Q: What surface does the binder cover on this target, the ribonuclease P protein component from Thermodesulfobacteriaceae? The binder is a nanobody, and numbering is sequential along each chain, with no antibody scheme.

Target: MSSLKKEGLSSKERLTLNKDFKRVFKEGKKIWVGRHLLIIYCPNQLGLRRLGLVVSGKIGKAVERNKVKRLLRELFRKNKELFPEGVDLIMIPHPNLKNLSYGELLELVRKNLSSGRNRNLNAEKTFA

Starting nanobody: EVQLVESGGGLVQAGGSLRLSCVASGINANVDAAAWYRQPPGNERDWVATIAGSMILYADSVKGRFTVSRDNAKNTLYLQMNSLEPEDTATYYCWDYYDDIWGQGTLVTVSS

Structure prediction before any mutation:
Amino acid sequence: MSSLKKEGLSSKERLTLNKDFKRVFKEGKKIWVGRHLLIIYCPNQLGLRRLGLVVSGKIGKAVERNKVKRLLRELFRKNKELFPEGVDLIMIPHPNLKNLSYGELLELVRKNLSSGRNRNLNAEKTFA
Amino acid sequence: EVQLVESGGGLVQAGGSLRLSCVASGINANVDAAAWYRQPPGNERDWVATIAGSMILYADSVKGRFTVSRDNAKNTLYLQMNSLEPEDTATYYCWDYYDDIWGQGTLVTVSS
């Protein structure tokens, strides 16, 4: 993990408070990235994107879970423009996410977020 | 074709307890990331609780009274409801985050 204070996933960009997780679970819009990743997001009033991760014990042992967390943080950090501005996001990886490369995951995320609008139904079904 | 089946609802007096079960079945069924919702008569579904990985979150209205647990070996999600109040009267549903499916619901009626 890089410890660069100015270029990493800063503490401001992390979703940490239980109340914020509750709000996203209660009110958030859901996007399924195939059967690999669920993204739930909800507008905030902070002018920045924040990321929370929920990584199941079914992913594997701590080493495997940390690898998945690193993958998802990198996806978010390098591709912020794919996500709506000013939202809190929760990412919930399915255990089968381990079967994807970063490039494969990124392409699936792009496909499922290409609509550009929250209420637009022009996106086709994206599950397998 | 994942299916969720809730059970354990019924009539109980205020102050009483009930334990609801939600059994998941089908290919790739699990309850690792799941939620309880409830729909009071004539109202919209309200979020009650979420269990996802090691995270367990409760709506403020049930915190301290309701407890979510799960048995992954049986693909079963539980909701222990204590100190029930008439406002807890609702049809209770479980929901699977991975497959976006709902159960049929189980009715809980709390009499005053």

A: It covers a target helix bearing F21, K22 and F25, strands carrying W32, L38, V54 and I92, and the nearby S56, K58 and H94. Every structure here, and every gain, loss or tie, is computed rather than measured.

Q: The first trial changes the binder's D to E at position 32, T to P at 50, G to L at 53 and L to I at 57. What happens?

A: D32 hydrogen-bonds to target S56 and touches K58, T50 meets target F25, G53 grazes target V54 and S56, and L57 lies along the helix. The variant comes out far behind in the prediction. It cannot be placed reliably, so contacts offer no explanation, and the start remains our baseline, the best design so far.

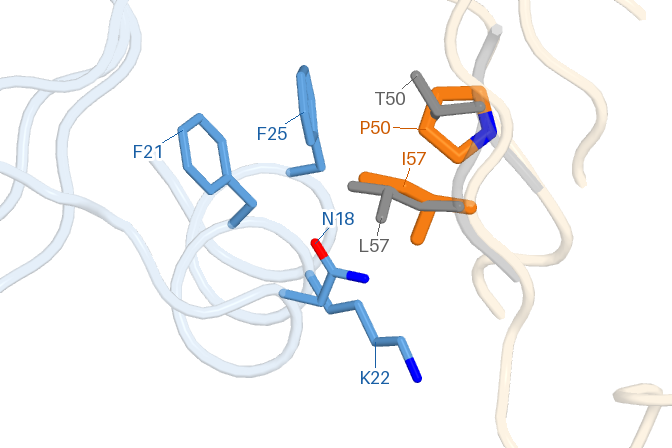
L to I at position 57 and T to P at 50, overlaid on the earlier pose by target N18, F21, K22 and F25, with old side chains gray, new ones orange and target residues blue. Throughout, dashed lines are the polar contacts of just the one model drawn; some don't hold up in repeat predictions, and the text doesn't count them.

Q: What about G to F at position 53?

A: This CDR2 glycine only brushes target V54 and S56. The mutation is predicted to be harmless but no help, and is not kept. The ring reaches target V54, V55, S56 and I92, so extra contact need not bring a gain.

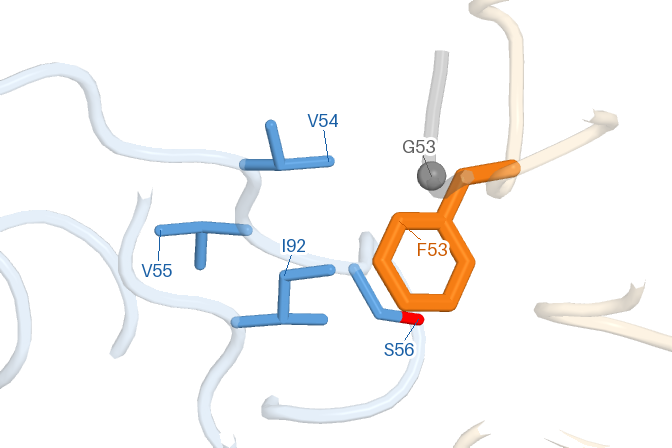
G to F at position 53, with target V54, V55, S56 and I92.

Q: And Y to M at position 97, in CDR3?

A: The tyrosine rests against target F25, L38 and I40, its backbone hydrogen-bonded to W32. The modelled interface improves, making this the baseline. Methionine keeps all but the I40 contact, and its flexible chain may fit this hydrophobic patch more comfortably.

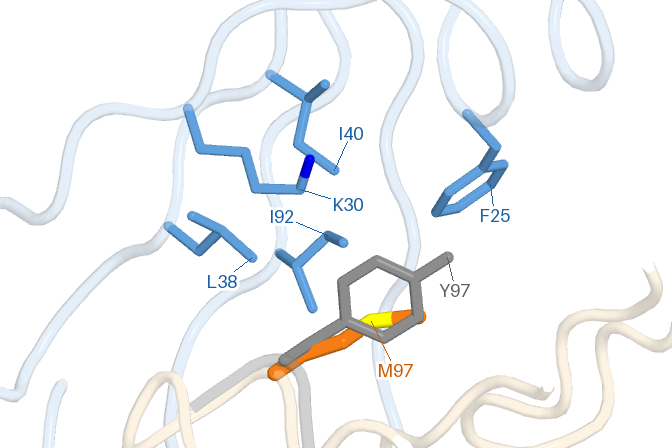
Y to M at position 97, with target F25, L38 and I40.

Q: How about N to T at position 30, D to E at 32, T to L at 50 and G to N at 53?

A: N30, D32 and G53 face the target's S56 to K58 stretch, and T50 touches its F25. The set is inferior by the score and is dropped. N53 gains hydrogen bonds to the target backbone, but E32 lacks the S56 bond and binder D46 loses a salt bridge to target K26. The losses may outweigh the gains, though no mutation is isolated.

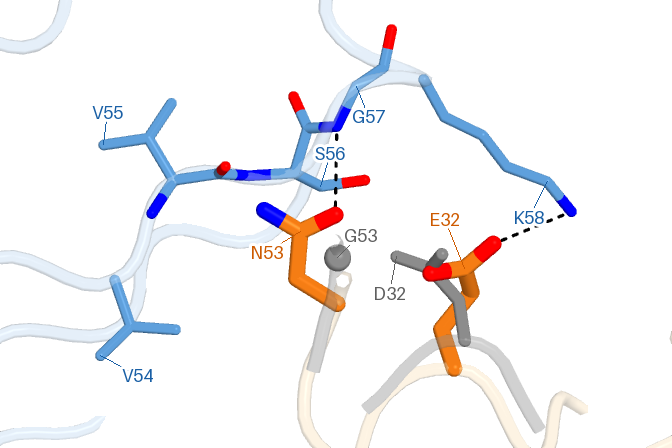
D to E at position 32 and G to N at 53, with target V54 through K58.

Q: What does M to V at position 97 do?

A: Methionine contacts target F25 and L38 and bonds to W32 through its backbone. Valine is expected to hurt, so M97 stays. The shorter, branched side chain merely skims target I92, probably lacking the reach to fill the patch.

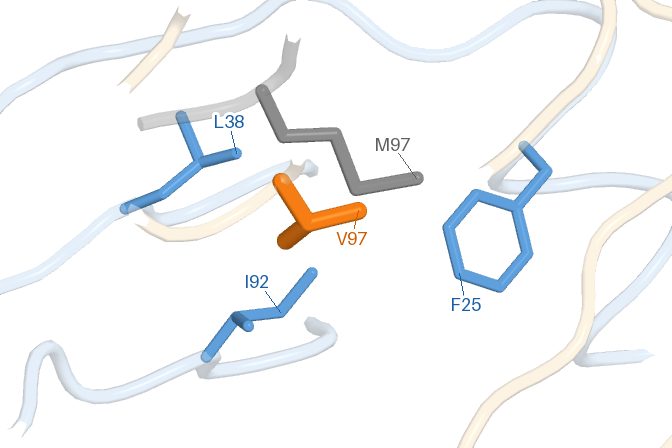
M to V at position 97, with target F25, L38 and I92.

Q: And M to Y at position 97 together with D to P at 100?

A: M97 sits on target F25 and L38, and D100 on target W32. The pair comes out about level in the prediction, leaving the baseline unchanged. Tyrosine adds target I40 and I92 but lacks the backbone bond, while proline still touches W32. Since tyrosine trails methionine in the earlier comparison, proline may be offsetting a cost.

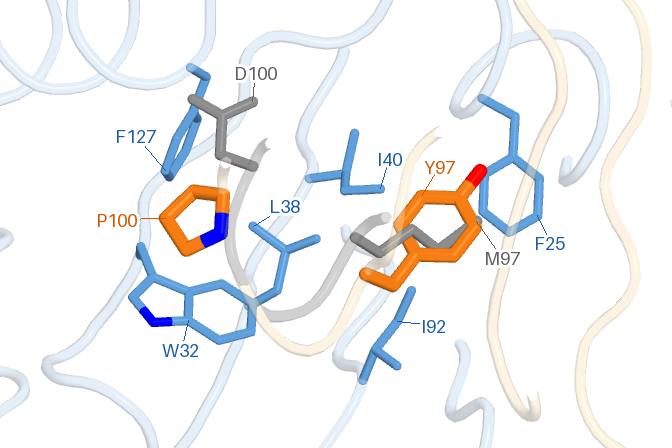
M to Y at position 97 and D to P at 100, with target F25, W32, L38, I40 and I92.

Q: What comes of D to Y at position 99?

A: The aspartate forms a salt bridge with target R35. Replacing it is predicted to be helpful, and Y99 joins the baseline. Tyrosine only grazes target H94, while binder W95 gains target L38 and binder M97 gains target I92 but loses its backbone bond. Better packing by these neighbours may be the benefit.

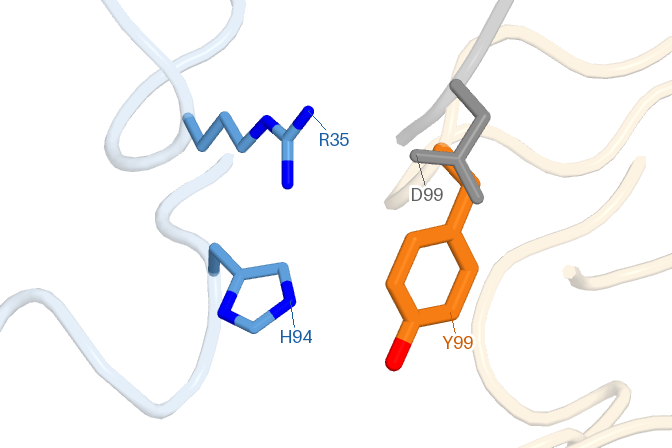
D to Y at position 99, with target R35 and H94.

Q: In CDR1, how does N to S at position 30 fare?

A: The asparagine leans on target K58. The modelled interface holds about steady, and the mutation is not adopted. Serine, also small and polar, keeps that contact, and a new hydrogen bond from binder Y99 to target H94 brings no clear advantage.

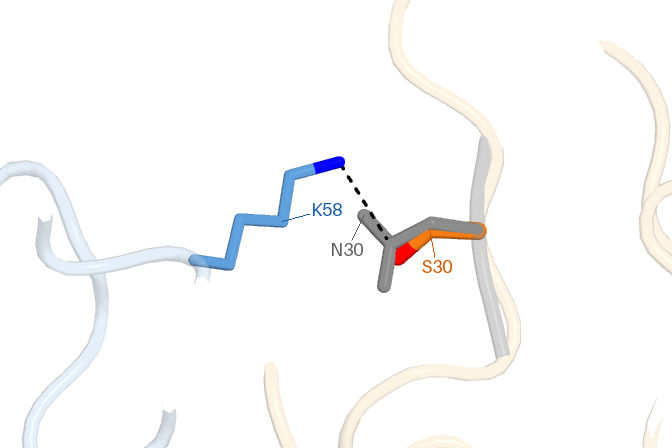
N to S at position 30, with target K58.

Q: And D to W at position 32?

A: D32 hydrogen-bonds to target S56 and lies against K58. Tryptophan comes out behind in the prediction and is discarded. It touches target S56, K58 and P95, but neither it nor binder Y98 now bonds to S56. Bulk seems a poor substitute for those polar interactions.

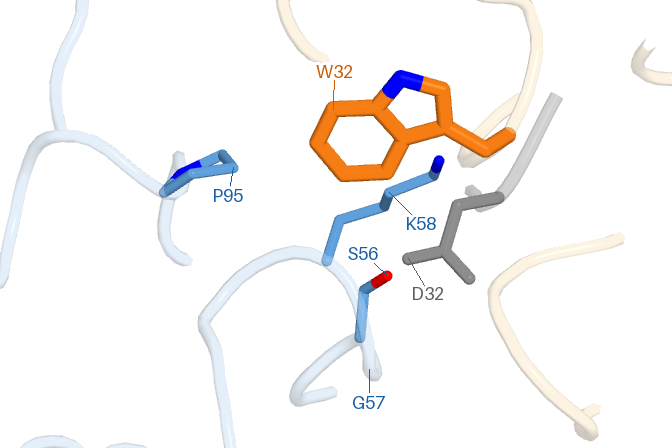
D to W at position 32, with target S56, K58 and P95.

Q: What about G to P at position 53 with L to F at 57?

A: G53 brushes target S56 and G57, while L57 contacts target N18, F21, K22 and F25. The modelled interface deteriorates sharply, so neither is kept. Proline rests on S56, and phenylalanine has the same partners as leucine. The ring may crowd the helix, but the contacts do not settle the cause.

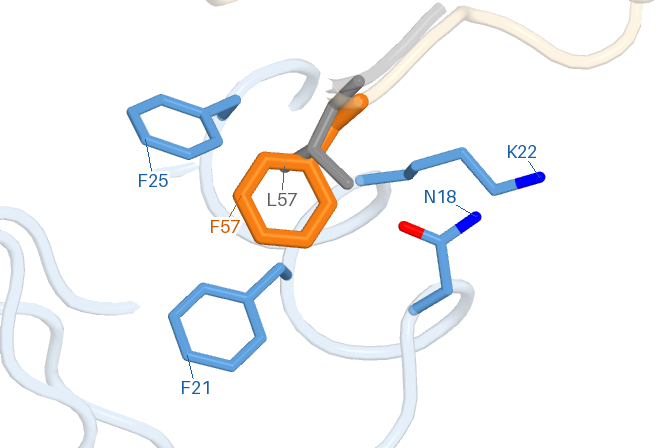
L to F at position 57, with target N18, F21, K22 and F25.

Q: How do D to A at position 32 and G to Y at 53 compare?

A: D32 engages target S56 and K58, and G53 lightly touches the same stretch. This variant is inferior by the score, and the baseline stands. Tyrosine reaches target V54, S56 and I92, but alanine makes no lasting contact, and binder R70 now lies near target K58. Losing the acid may cost both a hydrogen bond and local charge balance.

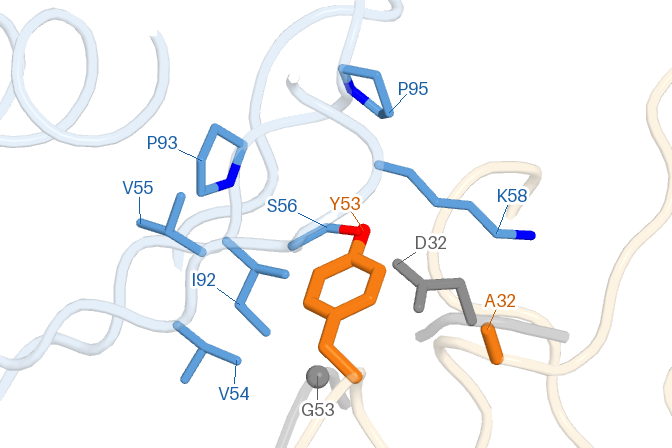
G to Y at position 53 and D to A at 32, with target V54, S56, K58 and I92.

Q: And D to Y at position 100?

A: The aspartate lies against target W32. Tyrosine is expected neither to help nor to hurt, and is not retained. It spreads across target K30, W32 and L38, and the contacts leave the lack of benefit unexplained.

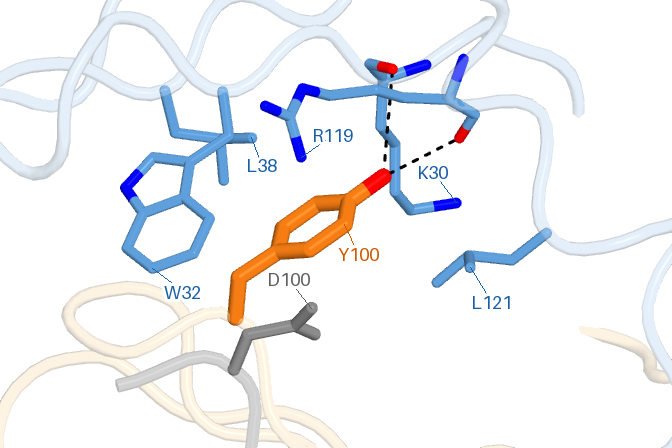
D to Y at position 100, with target K30, W32 and L38.

Q: What follows from D to R at position 32 with M to H at 55?

A: D32 bonds to target S56 beside K58, and M55 covers target F21 and V54. The pair is predicted to be very harmful and is dropped. Arginine loses the bond and puts a positive charge by K58, while the more polar histidine loses V54. Either could contribute.

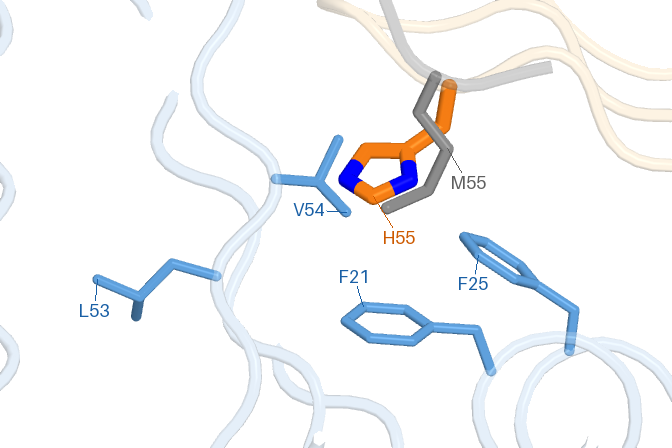
M to H at position 55, with target F21 and V54.

Q: And D to Q at position 32, alone?

A: Again the aspartate starts with target S56 and K58 as partners. Glutamine is expected to hurt, so D32 stays. Longer and uncharged, it only skims S56. With the other replacements, glutamate included, this suggests that both short length and negative charge suit the site.

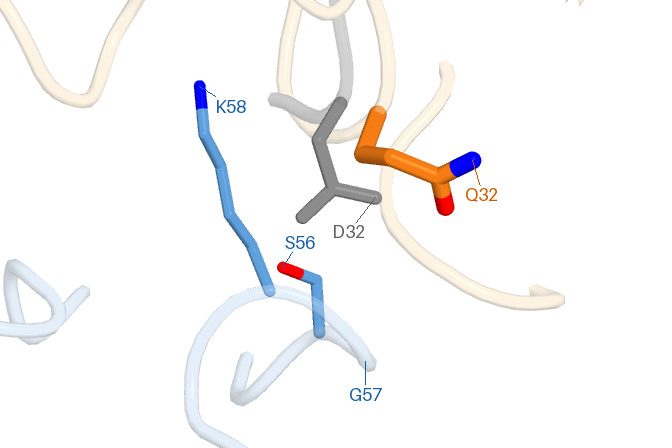
D to Q at position 32, with target S56, G57 and K58.

Q: How about Y to H at position 99 and D to W at 100?

A: Y99 grazes target H94, and D100 touches target W32. The variant comes out far behind in the prediction and is set aside. Histidine brushes target R35, tryptophan stays on W32, and binder W102 gains target F127. These contacts do not explain so large a drop.

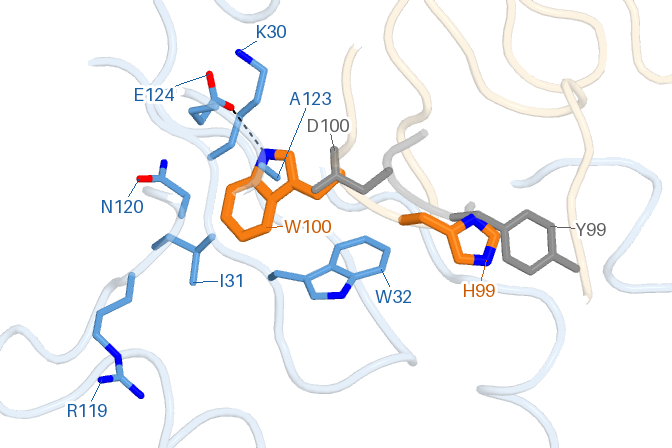
D to W at position 100 and Y to H at 99, with target K30, W32 and E124.

Q: What if N to S at position 30 is paired with D to P at 100?

A: N30 contacts target K58, and D100 target W32. The combination is superior by the score and becomes the baseline. Both partners are unchanged. Proline might steady CDR3, and serine alone is neutral, but without a trial of proline alone the credit belongs to the pair.

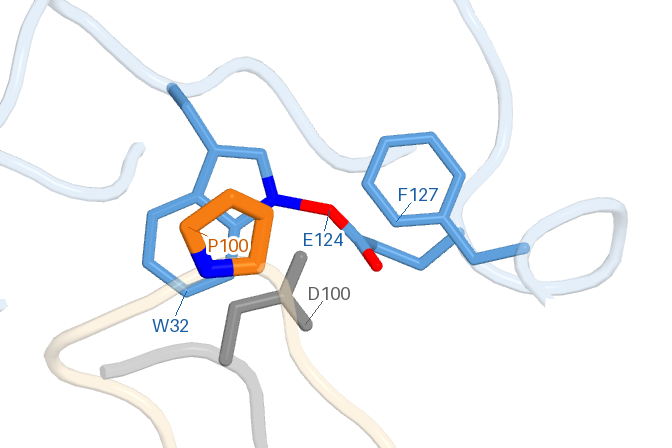
D to P at position 100, with target W32, E124 and F127.

Q: And Y to G at position 98?

A: The tyrosine hydrogen-bonds to target S56 and rests on H94 and P95. The modelled interface deteriorates greatly, and the baseline stands. Glycine scarcely reaches target R35 and H94, probably leaving a gap and a looser loop.

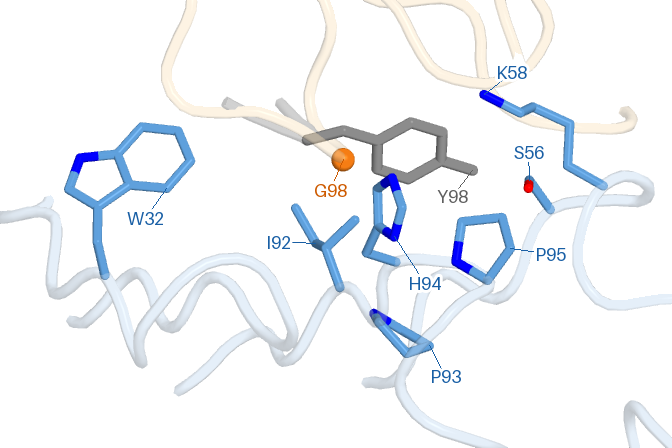
Y to G at position 98, with target S56, H94 and P95.

Q: What about A to V at position 33, A to M at 34, G to P at 53 and Y to L at 98?

A: Neither alanine has a stable target contact, G53 brushes target S56, and Y98 engages target S56, H94 and P95. The set comes out ahead in the prediction and is kept. V33, P53 and L98 all meet S56, L98 retains H94, and M34 has no steady partner. Target K58 loses binder D32 but gains a backbone hydrogen bond from binder N28. Closer packing around S56 may be the reason, though no single mutation can be credited.

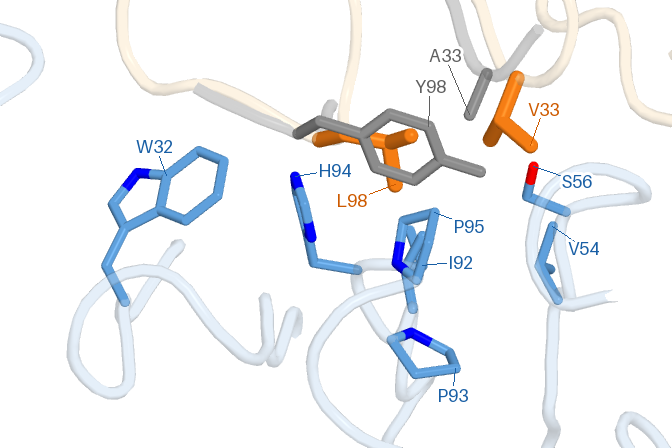
Y to L at position 98 and A to V at 33, with target S56, H94 and P95.

Q: Which design is best overall?

A: That last baseline, which is far superior to the start by the score and has a confidently predicted interface. It carries S30, V33, M34, P53, M97, L98, Y99 and P100.

Final nanobody: EVQLVESGGGLVQAGGSLRLSCVASGINASVDVMAWYRQPPGNERDWVATIAPSMILYADSVKGRFTVSRDNAKNTLYLQMNSLEPEDTATYYCWDMLYPIWGQGTLVTVSS

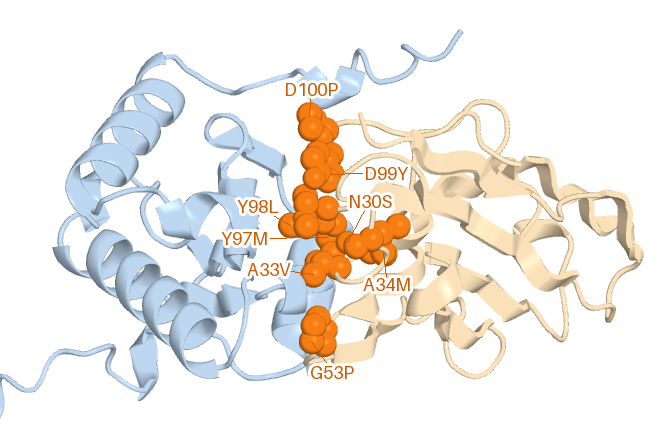
The whole final complex, with the target pale blue, the binder pale orange and side chains that differ from the start as orange spheres.

Q: So what does this target want from a binder?

A: In CDR3, the predictions favor a long, flexible hydrophobic side chain at 97 against target F25, L38 and I92, a substantial one such as leucine at 98, and tyrosine at 99 by target H94. Proline at 100, on target W32, is favored in company with serine at 30. Around target S56, they favor aspartate at 32 for its hydrogen bond, with valine at 33 and proline at 53 supported only as part of a group. Binder W47, T50, M55 and L57 cover the helix and its surroundings, while binder D46 and D60 pair with target K26 and K22.

They argue against replacing D32 or shrinking to valine at 97 or glycine at 98, and, from combined mutations only, against altering 50, 55 or 57. Aromatic rings at 53 or 100 can add contacts without any predicted gain in binding.